The target was the gliding motility-associated lipoprotein GldH from Alloprevotella. Its site comprised a largely hydrophobic N-terminal helix and a more polar surface of strands and loops. The starting binder was an 88-residue minibinder with three helices. All structures were predicted, and every change in binding was computed from them rather than measured.

Target sequence: MRPFAFALLLSLLLVACNRHHVAKFSYRSTPVDGWESADTLIFPIDSLPADGRYALTIGVRTSSAYPYPFRTLALSIEARFLSQARYADTIYCSLTDHEGDVSGKGVSVYQYSFPVDTFQLHRGARGTITIHHIMRRNLLPGVSDVGIRLERL

Starting binder: NEEEEEKEFIEILKELGKYVLEFFKLLQNNEDLSEEELEKKVDKYFFIIYYYLDRVQEKNLDNPKLQKMYAKFVVEIAMEMLEIMEEQ

The two are predicted to dock like this:
């Protein structure tokens, strides 16, 4: 039992060393007092390392220090990979129900992941992924970071 | 700058280490908890540890210096877990 827990936690820590499938993983800070709908987040993709199928996941971070006041976050996402793929759509991110106090200090940080789509792309592909919010409120409080993860399957 | 990025990464590692060791201690000694209470705590620790591992991977993805710092950190945590096992 005790050796199992040791092996489990050690294995979990080593997962963070395994990055050969990750082509892009980046977060951009958003003003917690007001992220403007016209403030588009831009994530450049310089050059993909291999041919393959790539999965795009959107990350969102909030905290109890400046709470997000709504149940959902509506995002417009555009992914453009020169002559290879183009994606544009709206996603509705459920930001309700979180696992409580993540930080353990009375200020919780919440992180959410939303799979979006996959793309067949070639080695050396370049492009951009852009994100802006499309909430009815122009000045959107309570979002601390928005990011992407682009990973080869 | 590079110095500020390293300080932030060290703080992430401190938090990750704290929660990993707390979770390890919970897994070693939980006879006072009902099955339901244990399940709730386990779920909470997995979520917290996952969050910090995600931050580690984001920060060190393209940074060999931070990758080396993380490798050292993993060894340190493994040694501390072994010490906890010896103490019971």
């Amino acid at each position: 039992m005790r050796p199992f827990a040791f092996a489990l936690l050690l294995s979990l820590l080593l997962v963070a060393c395994n990055r050969h499938h990750v082509a892009k993983f980046s977060y951009r800070s958003t003003p917690v007092d007001g992220w403007e709908s016209a403030d588009t987040l831009i994530f450049p993709i310089d050059s993909l390392p291999a041919d393959g199928r790539y999965a795009l996941t959107i990350g969102v971070r909030t905290s109890s220090a400046y709470p997000y006041p709504f149940r959902t976050l509506a995002l417009s996402i555009e992914a453009r990979f020169l002559s290879q793929a183009r994606y544009a759509d709206t996603i509705y991110c459920s930001l309700t129900d979180h696992e409580g106090d993540v930080s353990g200090k009375g200020v919780s940080v919440y992180q959410y992941s939303f799979p979006v789509d996959t793309f067949q792309l070639h080695r050396g592909a370049r492009g951009t992924i852009t994100i802006h919010h499309i909430m009815r409120r122009n000045l959107l409080p309570g979002v601390s970071d928005v990011g992407i993860r682009l990973e080869r399957l | 700058n590079e110095e500020e990025e390293e300080k932030e990464f060290i703080e992430i590692l401190k938090e990750l280490g704290k929660y990993v060791l707390e979770f390890f201690k919970l897994l070693q000694n939980n006879e006072d908890l009902s099955e339901e209470e244990l399940e709730k705590k386990v779920d909470k620790y997995f979520f917290i540890i996952y969050y910090y591992l995600d931050r580690v991977q984001e920060k060190n993805l393209d940074n060999p210096k931070l990758q080396k710092m993380y490798a050292k950190f993993v060894v340190e945590i493994a040694m501390e877990m072994l010490e906890i096992m010896e103490e019971q």

## Variant 1: position 55

Bearing glutamate in place of Arg55, the binder was predicted to bind less strongly, and the replacement was dropped. On the second helix, it turned a like-charge pairing with target Arg61 into a salt bridge, while binder Asp54 lost its packing against target Gln111. Added charge complementarity was apparently not enough.

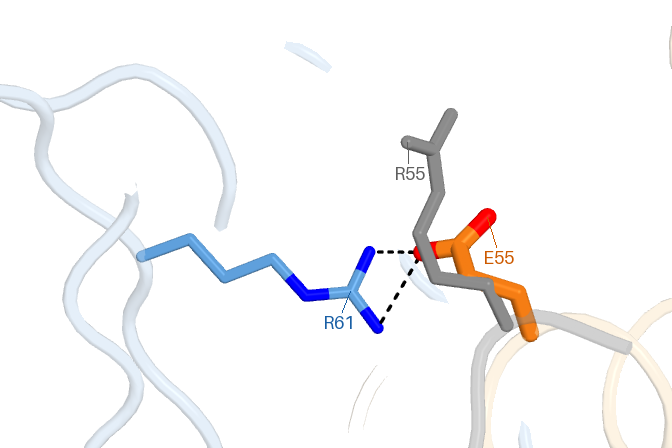
Glutamate in place of binder Arg55 near target Arg61, with the old side chain gray, the new one orange and the target blue. These views use one predicted model apiece and draw its polar contacts as dashes; the text follows the consensus of the predictions, so the two can differ.

## Variant 2: positions 57 and 61

With glutamate in place of Gln57 and tyrosine in place of Leu61, the modelled complex seemed more tightly bound, and this became the working design. Glutamate traded hydrogen bonds to the target's Asn18 backbone and Arg149 for a salt bridge with Arg149. Tyrosine kept leucine's contacts with target Val22 and Phe25, exchanged Arg19 for Lys24, and hydrogen-bonded to the Phe25 backbone. Either second-helix replacement could have contributed.

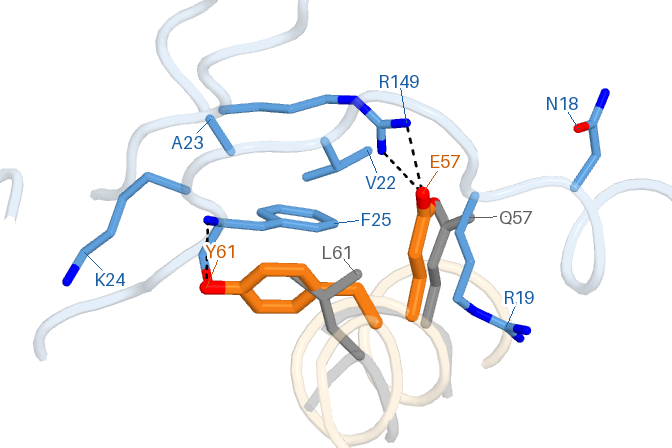
Glutamate in place of Gln57 and tyrosine in place of Leu61, with target Val22, Lys24, Phe25 and Arg149.

## Variant 3: position 44

Arginine in place of Lys44 left predicted affinity about the same and was not kept. Lysine had packed against target Asp101 and hydrogen-bonded to its backbone; arginine bonded to the Gly100 backbone instead and touched Val102. This target loop seemed to accept either long, positive side chain.

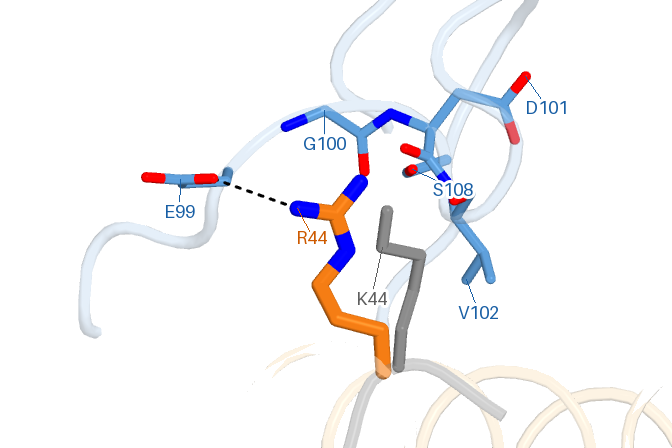
Arginine in place of Lys44, with target Gly100, Asp101 and Val102.

## Variant 4: position 57

Carrying methionine in place of Glu57, the predicted complex appeared about as stable as the working design, which stood. Methionine gave up the salt bridge with target Arg149, stayed against Phe25 and reached Ala16. Either nonpolar packing compensated, or the bridge had contributed little.

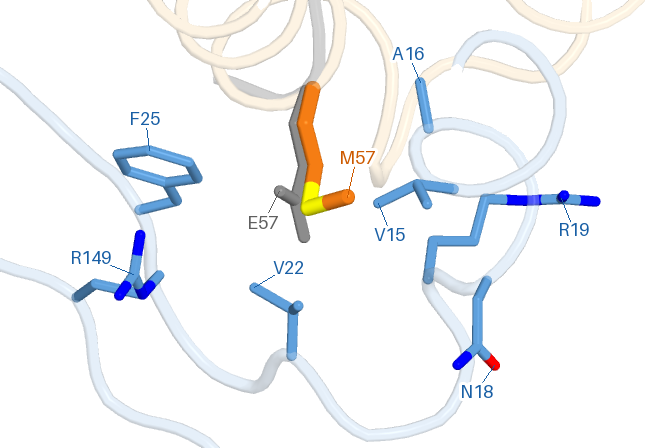
Methionine in place of Glu57, with target Ala16, Phe25 and Arg149.

## Variant 5: position 16

With lysine in place of Leu16, the binder's predicted hold loosened greatly, and the variant was discarded. Both side chains reached from the first helix to target Leu13, so the likely cost was a charge in hydrophobic surroundings. Binder Leu53 also lost Leu13, and binder Asp54 its hydrogen bond to target Tyr27.

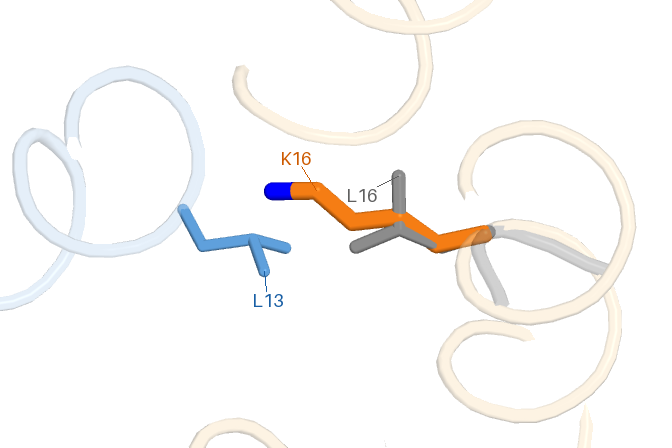
Lysine in place of Leu16, with target Leu13.

## Variant 6: position 58

Bearing serine in place of Glu58, the binder was expected to bind less strongly, so glutamate stayed. It had lain along target Phe25, Ser26 and Tyr27, hydrogen-bonded to the Tyr27 backbone and formed a salt bridge with target Arg61. Serine retained only Phe25, presumably lacking the reach and charge for the rest.

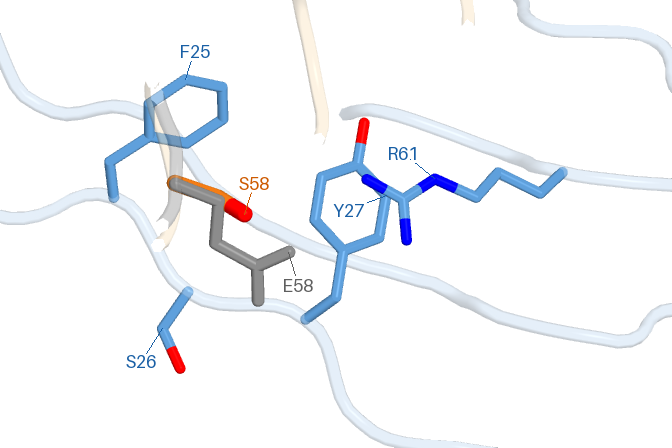
Serine in place of Glu58, with target Phe25, Ser26, Tyr27 and Arg61.

## Variant 7: position 24

With valine in place of Phe24, the computed complex seemed more loosely bound, and the replacement was rejected. The first-helix ring had covered target Ala5, Phe6 and Leu9, whereas valine only grazed Leu9. Neighbouring contacts also disappeared, suggesting that this patch needed bulk as well as hydrophobicity.

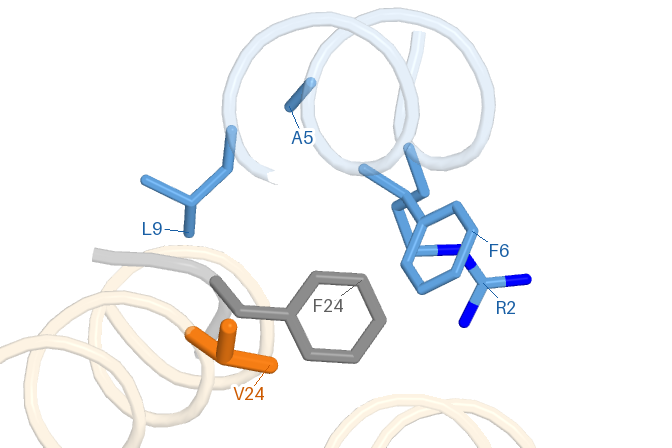
Valine in place of Phe24, with target Ala5, Phe6 and Leu9.

## Variant 8: positions 20 and 50

Leucine in place of Val20, together with phenylalanine in place of Tyr50, had little effect on predicted affinity, and neither was retained. Position 20 still met target Leu9 and Leu13, and position 50 still met Leu12. These conservative replacements preserved nonpolar packing locally, although some contacts elsewhere lapsed.

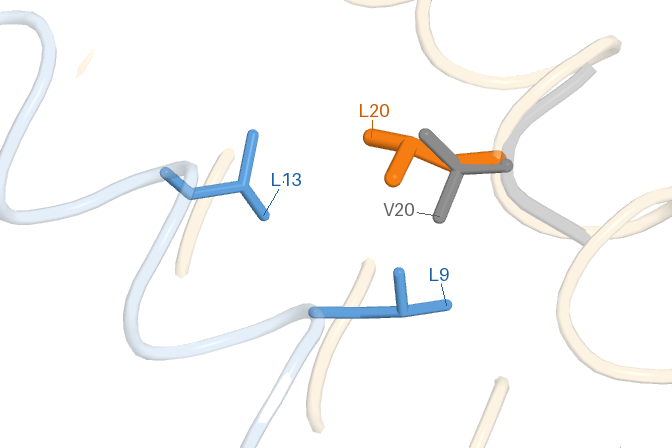
Leucine in place of Val20, with target Leu9 and Leu13.

## Variant 9: position 23

Carrying alanine in place of Phe23, the modelled complex appeared more stable and became the working design. Phenylalanine had rested against target Leu9, which alanine hardly reached, but binder Phe46 now packed there. Removing one ring may have let another settle, though the contacts did not fully explain the gain.

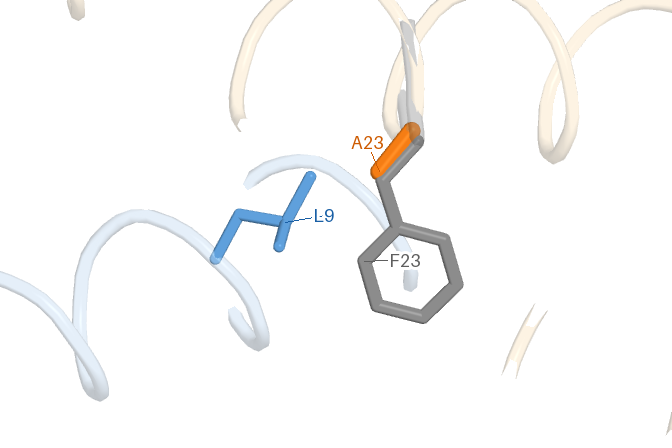
Alanine in place of Phe23, with target Leu9.

## Variant 10: position 51

With threonine in place of Tyr51, the computed hold on the target loosened, and tyrosine was kept. Its ring had spanned target Arg61, Val109 and Gln111. Threonine lost Arg61 but gained Tyr110 and a hydrogen bond to the Gln111 backbone, which apparently could not replace the broad aromatic surface.

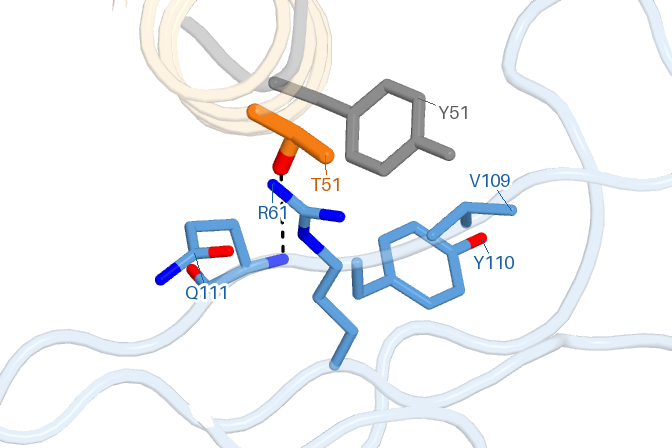
Threonine in place of Tyr51, with target Arg61, Val109, Tyr110 and Gln111.

## Variant 11: positions 61 and 74

Bearing isoleucine in place of Tyr61 and tryptophan in place of Val74, the binder was predicted to bind far less strongly and was set aside. No reliable bound arrangement emerged. Isoleucine could not offer tyrosine's side-chain hydrogen bonding, and tryptophan may have crowded the third helix where valine had met target Leu13, but their effects could not be separated.

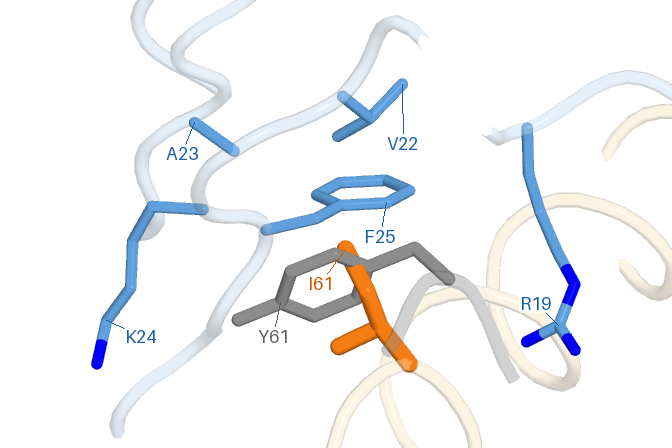
Isoleucine in place of Tyr61, with target Val22, Lys24 and Phe25.

## Variant 12: positions 50 and 78

With phenylalanine in place of Tyr50 and aspartate in place of Ala78, the predicted complex seemed more loosely bound, and both were dropped. Position 50 kept target Leu12. Aspartate, on the third helix, retained alanine's contact with target Phe6 and added Leu10. A carboxylate among these nonpolar residues was the likelier cause, although it was not tested alone.

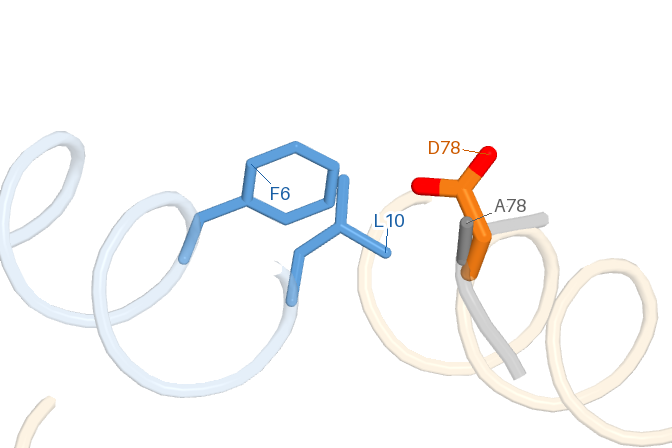
Aspartate in place of Ala78, with target Phe6 and Leu10.

## Variant 13: positions 58 and 78

Leucine in place of Glu58, combined with serine in place of Ala78, lowered predicted affinity sharply, so the working design stood. Leucine touched target Phe25 and Tyr27 but lost glutamate's hydrogen bond and salt bridge, while serine only brushed target Phe6 and Leu10. Binder Asp54 and Tyr61 also lost hydrogen bonds. As in variant 6, removing Glu58 probably mattered, though Ser78 may have shared the cost.

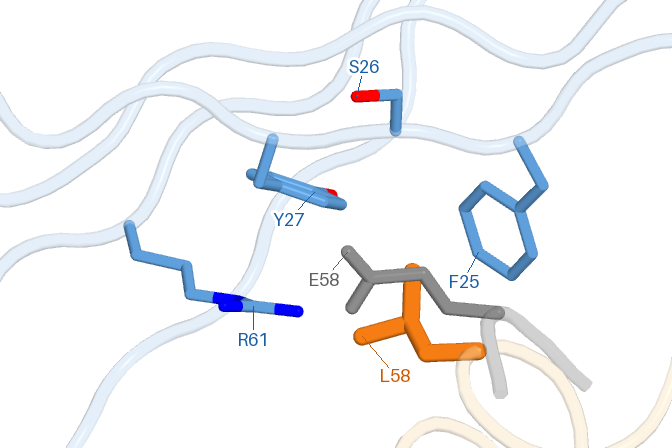
Leucine in place of Glu58, with target Phe25, Ser26, Tyr27 and Arg61.

## Variant 14: position 44

Carrying arginine in place of Lys44, now alongside Ala23, the computed complex appeared as stable as the working design, and lysine remained. Arginine kept the contact with target Val102, adding Gly100 and a hydrogen bond to the Asp101 backbone. Extra contacts with this loop again brought no evident benefit.

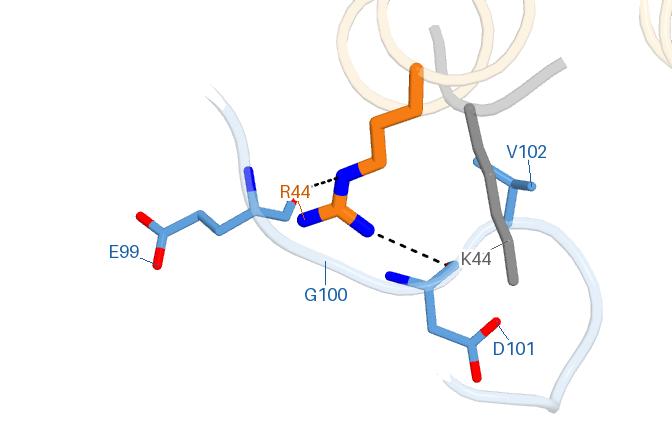
Arginine in place of Lys44, with target Gly100, Asp101 and Val102.

## Variant 15: position 47

With arginine in place of Phe47, the predicted hold tightened, and the replacement was adopted. Phenylalanine had no consistent partner in the working design, whereas arginine packed against target His98 and Tyr110; binder Tyr51 also gained Tyr110. Arginine's length and flat guanidinium group plausibly suited these rings.

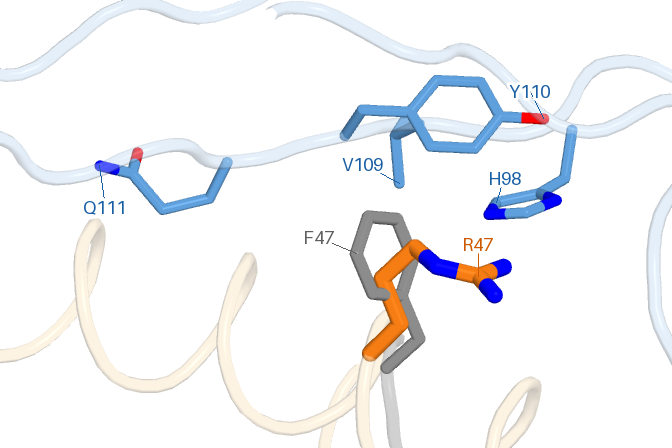
Arginine in place of Phe47, with target His98 and Tyr110.

## The resulting design

The best design overall was variant 15, which carried Ala23, Arg47, Glu57 and Tyr61. It was predicted to bind far more strongly than the starting binder, through a confidently modelled interface.

Final binder: NEEEEEKEFIEILKELGKYVLEAFKLLQNNEDLSEEELEKKVDKYFRIIYYYLDRVEEKNYDNPKLQKMYAKFVVEIAMEMLEIMEEQ

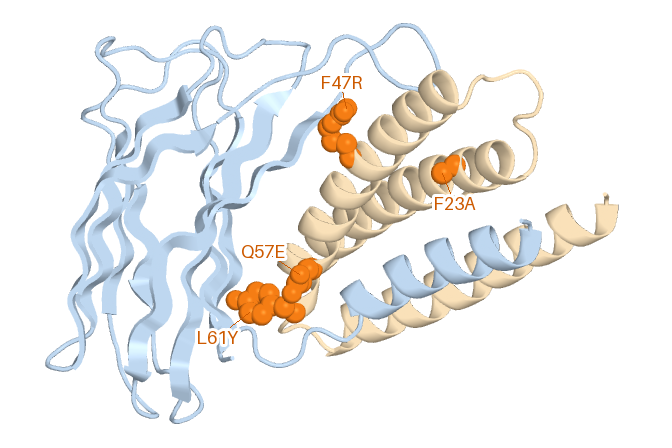
The final complex, with the target pale blue, the binder pale orange and side chains differing from the start as orange spheres.

Along the target's N-terminal helix, the predictions favored nonpolar binder residues: leucine at 16, a large ring at 24 and small alanine at 23. Designs with charge at 16, polarity at 78 or tryptophan at 74 fared worse, although the last two were tested only alongside other replacements.

Against the strands and loops, the predictions favored a second helix presenting arginine at 47, tyrosine at 51, glutamate at 58 and, less certainly, tyrosine at 61. Binder positions 44 and 57 tolerated the alternatives tried. Shortening binder Phe24, Tyr51 or Glu58 was disfavored, and a new salt bridge or hydrogen bond did not by itself ensure stronger predicted binding.